The target is a PPC domain-containing protein from Bacillota, and the sequence used here may be just one domain of it: MQRLFFTISATESEIISCKDSYLQKQFDKYTFQSYDDYIVKNIKYDHFRAARSICAAAKGGTMEYRRFDNTIIARIDKGEEILEQVKAIALQENIKLASVQALGAVNHFIAGVFKTDEKKYYSNTFDGSFEIVSLTGTINTMNDEFYCHLHMSAGDDKGHVFGGHLNEATVSATCEMVIQIIGGKVDRYFDEEIGLNLFRF

The binder is a nanobody of 119 residues, which starts as: EVQLVESGGGLVQPGGSLRLSCAASGRTSDIHAMGWFRQAPGQEREFVALIGWSRGKTDYSDSAKGRFTISRDNAKNTVYLQMNSLKPEDTGVYFCAASLNYMPNFGYWGQGTQVTVSS

Backbone model:
Amino acid sequence: MQRLFFTISATESEIISCKDSYLQKQFDKYTFQSYDDYIVKNIKYDHFRAARSICAAAKGGTMEYRRFDNTIIARIDKGEEILEQVKAIALQENIKLASVQALGAVNHFIAGVFKTDEKKYYSNTFDGSFEIVSLTGTINTMNDEFYCHLHMSAGDDKGHVFGGHLNEATVSATCEMVIQIIGGKVDRYFDEEIGLNLFRF
Amino acid sequence: EVQLVESGGGLVQPGGSLRLSCAASGRTSDIHAMGWFRQAPGQEREFVALIGWSRGKTDYSDSAKGRFTISRDNAKNTVYLQMNSLKPEDTGVYFCAASLNYMPNFGYWGQGTQVTVSS
Repeated sequence: MQRLFFTISATESEIISCKDSYLQKQFDKYTFQSYDDYIVKNIKYDHFRAARSICAAAKGGTMEYRRFDNTIIARIDKGEEILEQVKAIALQENIKLASVQALGAVNHFIAGVFKTDEKKYYSNTFDGSFEIVSLTGTINTMNDEFYCHLHMSAGDDKGHVFGGHLNEATVSATCEMVIQIIGGKVDRYFDEEIGLNLFRF
Repeated sequence: EVQLVESGGGLVQPGGSLRLSCAASGRTSDIHAMGWFRQAPGQEREFVALIGWSRGKTDYSDSAKGRFTISRDNAKNTVYLQMNSLKPEDTGVYFCAASLNYMPNFGYWGQGTQVTVSS
């Protein structure tokens, strides 16, 4: 019997909240370990994402999208994490190269900046009520694996705007996203001189 | 947060072999690649090898090709670097690194393990 493991992008609390009998049965089918023993270390992202998608469909769905030729229109729902949903769409549609833009509302996000003279990334955590002023980025590959690069700015209830390179964002009402699929592939590589993952042409 | 712990370094004669290990723990769900870098005394850290987390595609520096092999054990969240035909110029501190699929670079690094190749 082949043992399957999931690598997960969701937090342990998100996994626990979607543990109805169906999802638990799918995990038991793929491993002989208890649900708690393998949540983070032994679950591969692809298998967990597939089980989570089946769970969402059984509960009446959450994030939804529709494809129109090379354009995807998506609605990301309250409580969902934006990068996780971008990855889910990209894997489902086998996207290798695309542009991403979105707007909406978030109550939590982590964004930061790379300081080139230190070759070090600095991030900040924002909790509150925010309107997404801009979210832009790309979907690419690095070493044939999914890779995304998103920047976001969001404004608070006093007109202050915060942002940078986006690590995560939790939707507080809704997020409207457009993904423009580009034919072809642009891979990335780590550039030692700059200290960043750059496009390779 | 991801923690990386290297092991397997040591002293070896030219022509010898070592196998390095790197165990990843913590929030590993978004790792898309892991790799090895090295730093010789007085030099900048340099790339050695990279392996994709899901599909296992490998990439090597010119100095590593044909002598070093990167591999992984997904069940243990561990990557390995098998180093054969070691030369004195391979001497240095070897660092494990992890790249997350939404971060701008290799965001997580181990403490390093010393490899010394001398007769």

Residues are numbered sequentially along each chain, with no antibody numbering scheme. The site combines strands, loops and a stretch of helix. At the start, the binder's CDR2 meets the target's N143, D144 and E145, while CDR3 lies against the target's L83, Y121, F146, H165 and N197. The binder's framework reaches the target's F190 and E192.

All structures and effects on binding described here come from computer prediction, and none has been measured. Each mutant is built on the current lead, the best design so far, and compared with it.

## Mutant 1: S29E

Does the S29E mutant retain, exceed or fall short of the starting design's predicted binding?

It retains it. The binder's S29, in CDR1, only grazes the target's K87, and E29 does the same. Glutamate could in principle pair with that lysine, but no salt bridge forms, which may explain why the added charge earns nothing. The starting design remains the current lead.

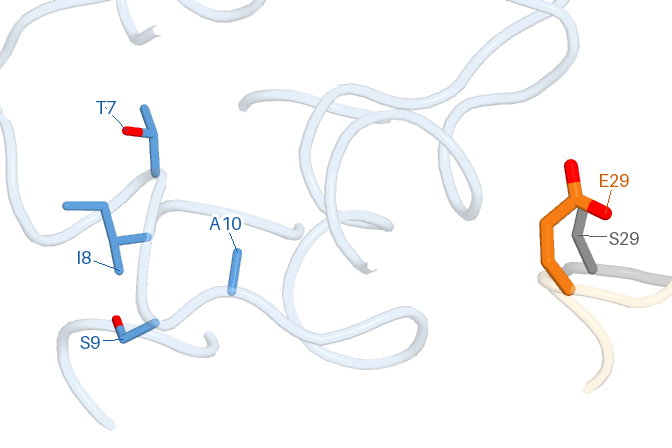
S29E is shown near target residues T7, I8, S9 and A10, with the old side chain in gray, the new one in orange and the target's residues in blue. The close-ups each come from a single predicted structure, whose polar contacts are dashed; the text counts only contacts that most of the models share.

## Mutant 2: G26M

What happens to predicted binding when the binder carries G26M?

It deteriorates. G26, in CDR1, has no lasting contact with the target, yet the mutant cannot be placed on the target with confidence. The contacts do not explain this. Glycine allows backbone angles that other residues resist, so methionine may disturb the shape of the loop. The replacement is dropped.

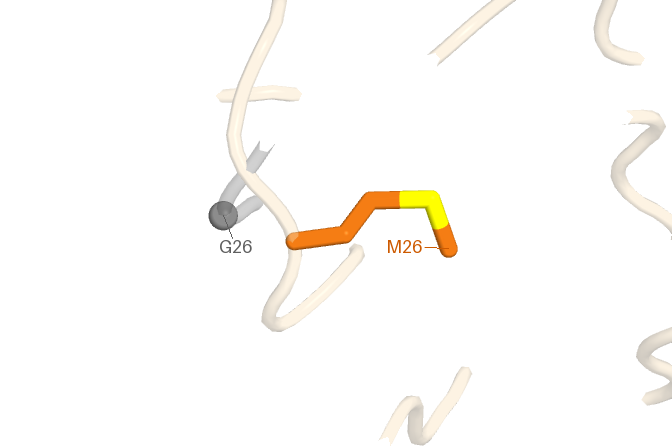
G26M is shown with no target residue near enough to be drawn.

## Mutant 3: P104N

Which is expected to bind more tightly, the P104N mutant or the current lead?

The current lead, which therefore stays. The binder's P104, in CDR3, rests against the target's Y121 and H165, and its backbone hydrogen-bonds with the target's N197. With asparagine, no reliable arrangement of the complex emerges. Proline stiffens a loop and offers a nonpolar surface to neighboring rings, and this version of the binder may depend on one or both properties.

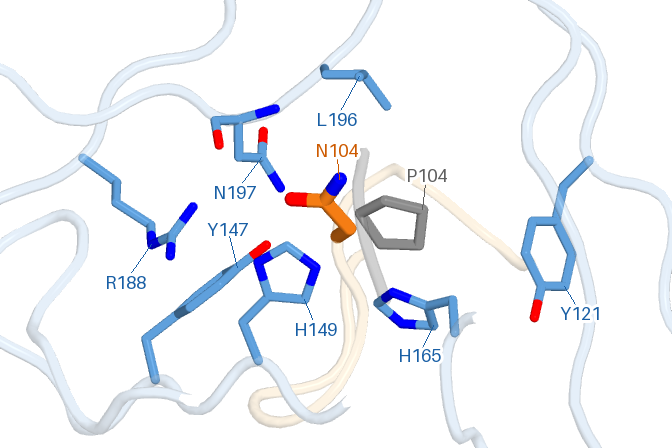
P104N is shown with target residues including Y121, H165, L196 and N197.

## Mutant 4: Y102F+F106L

For predicted binding, is Y102F+F106L an upgrade or a downgrade?

A downgrade. Both positions are in CDR3. Y102 lies against the target's L83 and N167 and hydrogen-bonds through its backbone to H165, while F106 leans on the target's F190. The mutant gives up a hydroxyl at one position and an aromatic ring at the other, and its placement becomes uncertain. Either loss could be responsible, and neither replacement is kept.

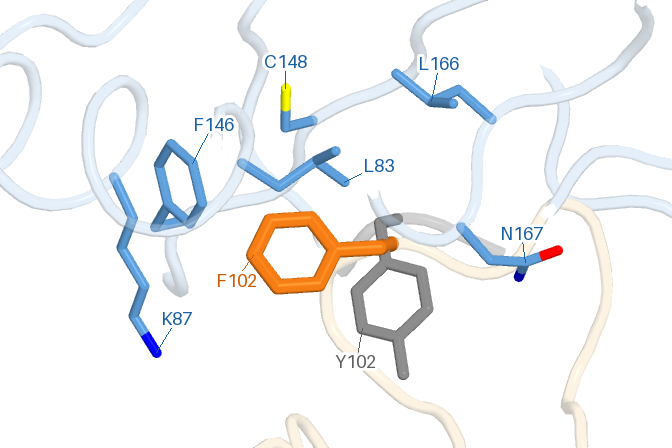
Y102F is shown with target residues including L83, K87, C148 and N167.

## Mutant 5: S54Y+L100V

Does the S54Y+L100V mutant retain, exceed or fall short of the current lead's predicted binding?

It exceeds it. In CDR2, S54 offers only a backbone hydrogen bond to the target's E145. Y54 keeps that bond and lays its ring against the target's Y38, K41, Y45 and E145. In CDR3, L100 and V100 both just brush the target's Y147. Elsewhere, the backbone of the binder's S29 gains a hydrogen bond to K87.

The larger contact surface of tyrosine is a plausible source of the gain, although the replacements arrive together and neither can take the credit alone. This mutant becomes the current lead.

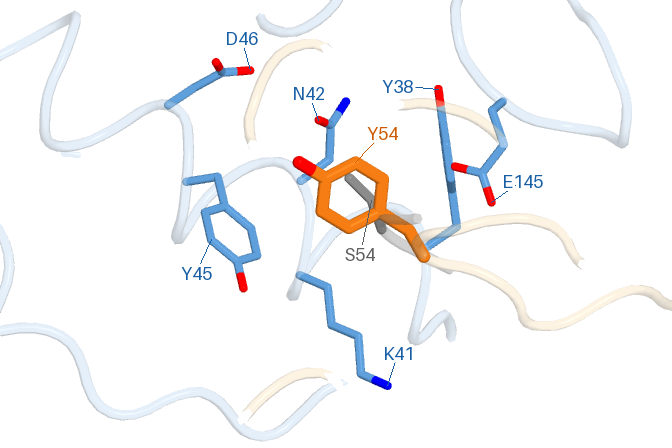
S54Y is shown with target residues including Y38, K41, Y45 and E145.

## Mutant 6: D30R+I51L

What happens to predicted binding when the binder carries D30R+I51L?

It weakens. D30, in CDR1, has no stable partner on the target, and I51, in CDR2, only skims the target's N143. After the charge reversal and the change in branching, the complex has no dependable geometry. So little contact is at stake that the interface offers no explanation, and this mutant cannot show which replacement matters. The current lead stays.

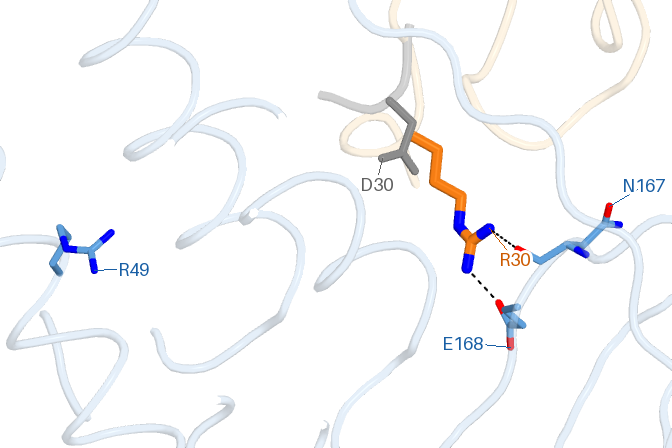
D30R is shown with target residues R49, N167 and E168.

## Mutant 7: S99Q

Which is expected to bind more tightly, the S99Q mutant or the current lead?

The current lead, by a wide margin. The binder's S99, at the start of CDR3, hydrogen-bonds to the target's N197, and with glutamine the binder finds no convincing position on the target. Glutamine can also form hydrogen bonds, but it is longer and may not fit the spacing that serine bridges in this design. The current lead keeps its serine.

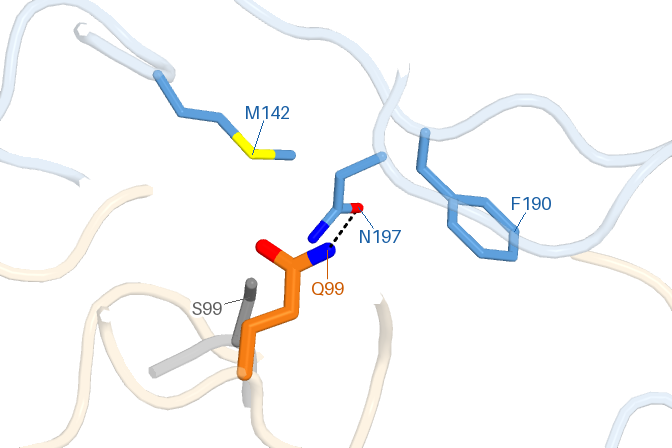
S99Q is shown with target residues M142, F190 and N197.

## Mutant 8: A33Q+N101L

For predicted binding, is A33Q+N101L an upgrade or a downgrade?

An upgrade. A33, in CDR1, makes no regular contact, whereas Q33 reaches the target's M142, lies against it and hydrogen-bonds to its backbone and to N143. In CDR3, N101 touches the target's F146 and shares a backbone hydrogen bond with C148. L101 gives these up and rests on the target's K87, whose long hydrocarbon stem can suit a leucine.

Nearby contacts shift too. The binder's H32 leaves Y147 and hydrogen-bonds to the backbone of F146, and its Y102 gains a hydrogen bond to the backbone of L83. The binder's F37 takes over from F47 in packing against E192, and S29 loses its bond to K87. The pair appears to reseat the binder, though their separate contributions are unknown. Both enter the current lead.

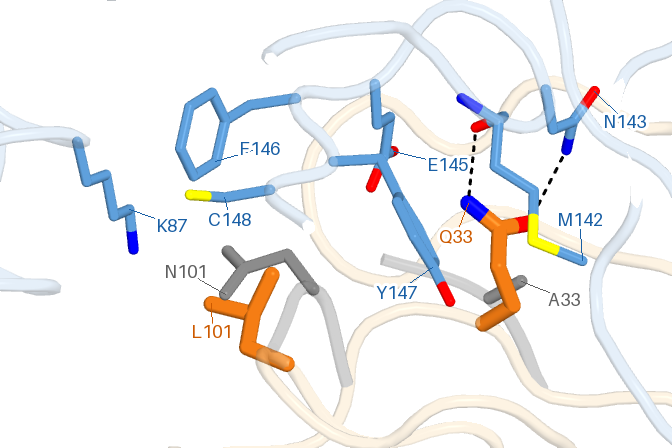
A33Q+N101L is shown with target residues including K87, M142, N143, F146 and C148.

## Mutant 9: D30R

Does the D30R mutant retain, exceed or fall short of the current lead's predicted binding?

It exceeds it. D30 still has no steady contact, but R30 forms salt bridges with the target's E81, E84 and E168. A long, positive side chain suits this acidic patch, which would tend to repel aspartate. The gain comes even though the binder's Q33 stops packing against M142. Because it is made alone, D30R can be credited, and it joins the current lead.

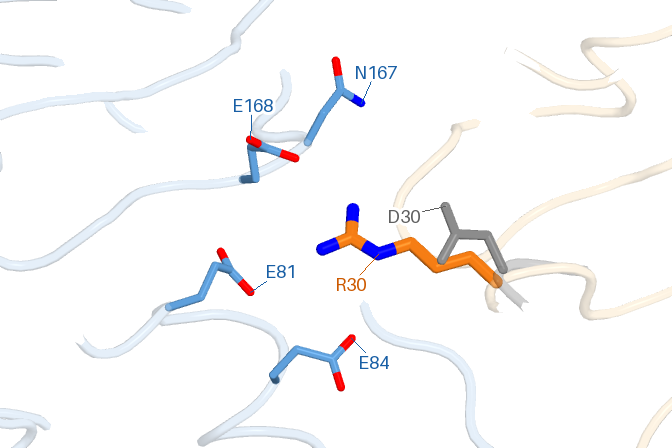
D30R is shown with target residues E81, E84, N167 and E168.

## Mutant 10: I51L

What happens to predicted binding when the binder carries I51L?

It stays level. Leucine, like isoleucine, has only a glancing contact with the target's N143. The binder's Q33 packs against M142 again, with no evident benefit, and the current lead keeps I51.

This mutant contains both R30 and L51, the pair that fares poorly in mutant 6. The only difference between the two is A33Q+N101L, so the earlier setback seems to depend on the surrounding sequence.

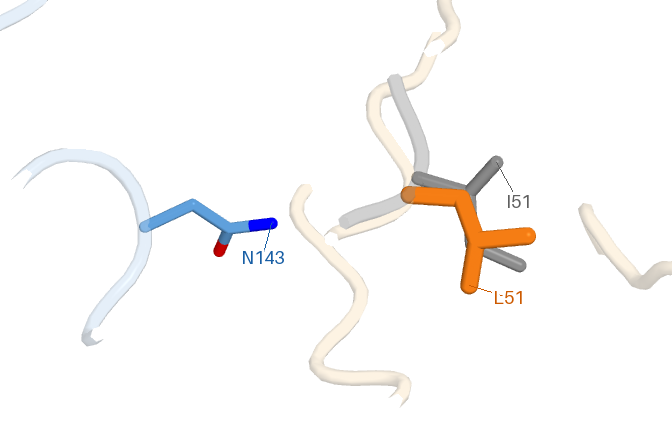
I51L is shown with target residue N143.

## Mutant 11: G52V

Which is expected to bind more tightly, the G52V mutant or the current lead?

The current lead, and by a lot. G52, in CDR2, is in faint contact with the target's N143 and E145. V52 presses against both, and the binder's R55 gains a salt bridge with E145. However, the binder loses the hydrogen bonds from H32 to the backbone of F146, from Q33 to the backbone of M142, and from the backbone of Y54 to E145.

The branched side chain probably acts as a wedge where glycine lets the surfaces sit close, so new contacts can cost more than they bring. G52 stays.

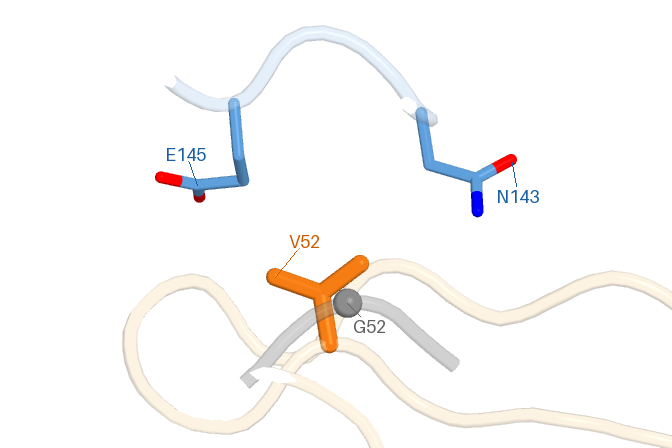
G52V is shown with target residues N143 and E145.

## Mutant 12: W53S

For predicted binding, is W53S an upgrade or a downgrade?

A downgrade. The binder's W53, in CDR2, hydrogen-bonds through its backbone to the target's E145, while S53 hardly meets that residue. Serine has the same backbone atoms, so the effect is presumably indirect, with the bulky tryptophan helping to hold the loop where the bond can form. The current lead keeps W53.

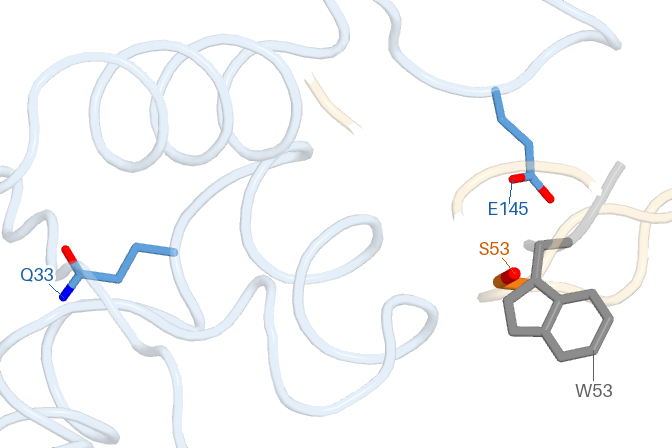
W53S is shown with the target's Q33 and E145.

## Mutant 13: P104N

Does the P104N mutant retain, exceed or fall short of the predicted binding of the lead as it now stands?

It retains it. P104 here lies against the target's Y121, H165 and L196. N104 trades that packing for contact with the target's H149 and hydrogen bonds to Y147 and R188, and it keeps a backbone link to N197.

Elsewhere, the binder's H32 packs against Y147, Q33 packs against M142, and S99 bonds to N197. In return, the binder's Y102 loses its backbone bond to N167, and N105 lets go of F190 and G195. Gains and losses seem to cancel. Unlike in mutant 3, the rest of the interface may now be secure enough to do without proline, but P104 stays in the current lead.

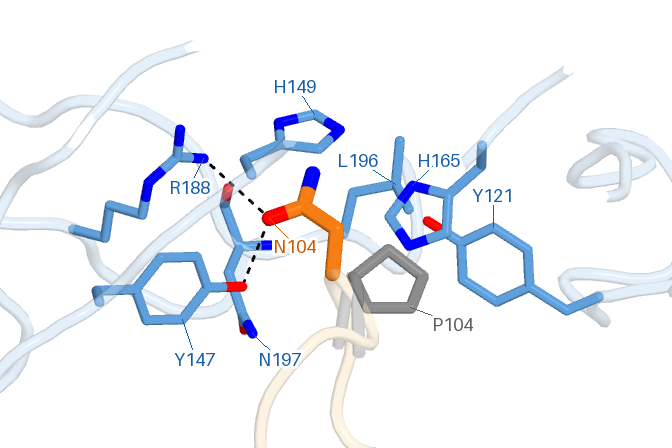
P104N is shown with target residues including Y121, Y147, H149, R188 and N197.

## Mutant 14: Y102I

What happens to predicted binding when the binder carries Y102I?

It deteriorates sharply. The binder's Y102 now nestles among the target's L83, E84, C148 and N167. Its hydroxyl hydrogen-bonds to E84 and to the backbone of L83, and its own backbone bonds to H165 and N167. With isoleucine, no trustworthy complex is predicted.

Isoleucine is shorter and has neither a flat ring nor a polar tip, so it probably cannot anchor CDR3 in the same way. Mutant 4 also lacks the hydroxyl and is consistent with this, though it carries a second replacement. Y102 stays.

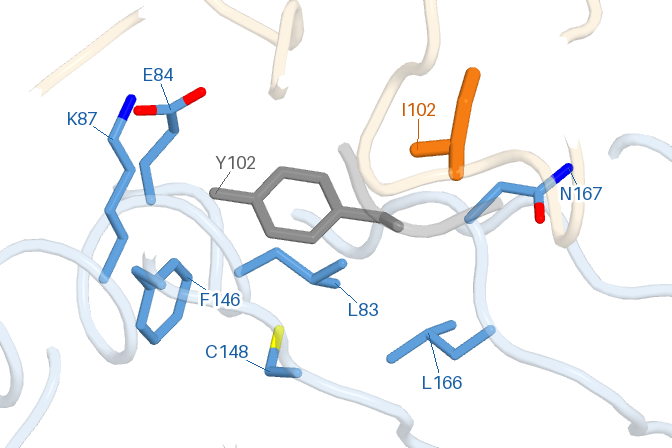
Y102I is shown with target residues including L83, E84, C148 and N167.

## Mutant 15: S99Q

Which is expected to bind more tightly, the S99Q mutant or the lead as it now stands?

The S99Q mutant. In this lead, S99 scarcely reaches the target's N197, and the longer Q99 restores a hydrogen bond to it. The binder's H32, Q33 and F47 gain packing against Y147, M142 and F190, respectively. Its F37 leaves E192, M103 loses a backbone bond to Y147, and P104 moves off L196.

In mutant 7, the same replacement displaces a serine that already makes the bond. The arrival of A33Q+N101L and D30R since then may have changed the spacing enough to suit glutamine. This mutant becomes the current lead.

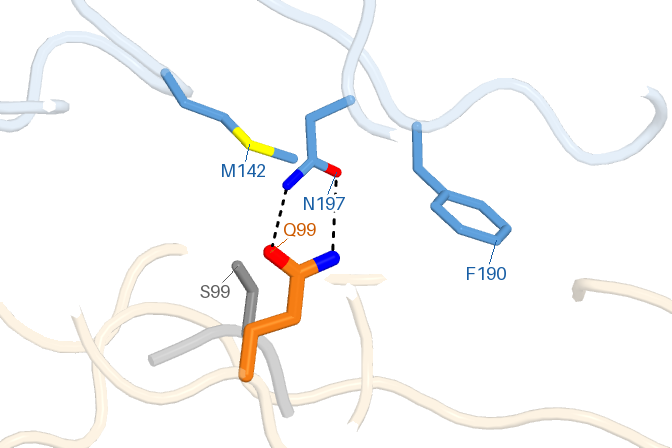
S99Q is shown with target residues M142, F190 and N197.

## The best design

The best design carries D30R+A33Q+S54Y+S99Q+L100V+N101L and is predicted to bind far better than the start, with a confidently modelled interface: EVQLVESGGGLVQPGGSLRLSCAASGRTSRIHQMGWFRQAPGQEREFVALIGWYRGKTDYSDSAKGRFTISRDNAKNTVYLQMNSLKPEDTGVYFCAAQVLYMPNFGYWGQGTQVTVSS

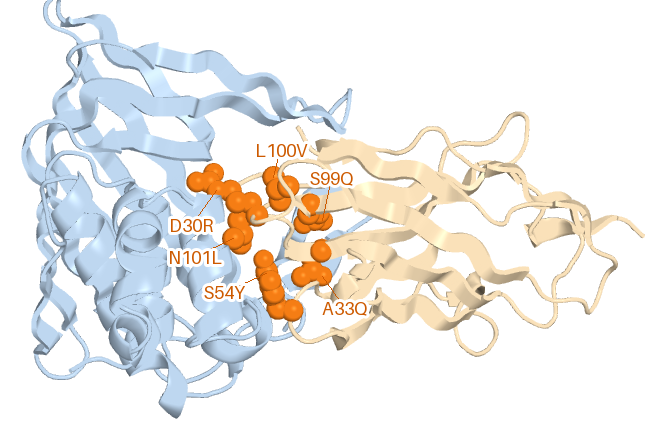
The whole final complex is shown with the target in pale blue, the binder in pale orange and the side chains that differ from the start as orange spheres.

## What this target wants

In CDR3, the predictions favor tyrosine at binder position 102, where a ring and a hydroxyl both engage the target around L83 and E84. Beside it, L101 rests on the target's K87, and M103 and P104 cover Y121. Position 99 does best with a polar side chain long enough to reach the target's N197, which in the final design means glutamine. The binder's aromatic F37, F47 and F106 gather around the target's F190.

Along the target's M142 to E145, the predictions favor a close approach, with glycine at binder position 52 and tryptophan at 53. The backbone of binder residues 53 to 55 bonds to E145, and K57 pairs with the target's D144 and D187. The binder's Q33 and Y54 also engage this stretch, although each arrives with another replacement. Arginine is favored at position 30 near the target's glutamates, though its salt bridges are not among the firm contacts of the final model.

The predictions argue against valine at 52, serine at 53, isoleucine at 102 and methionine in place of G26, and they show no gain from S29E or I51L. They also caution against treating any verdict as permanent, since the effects of S99Q and P104N change with the rest of the binder.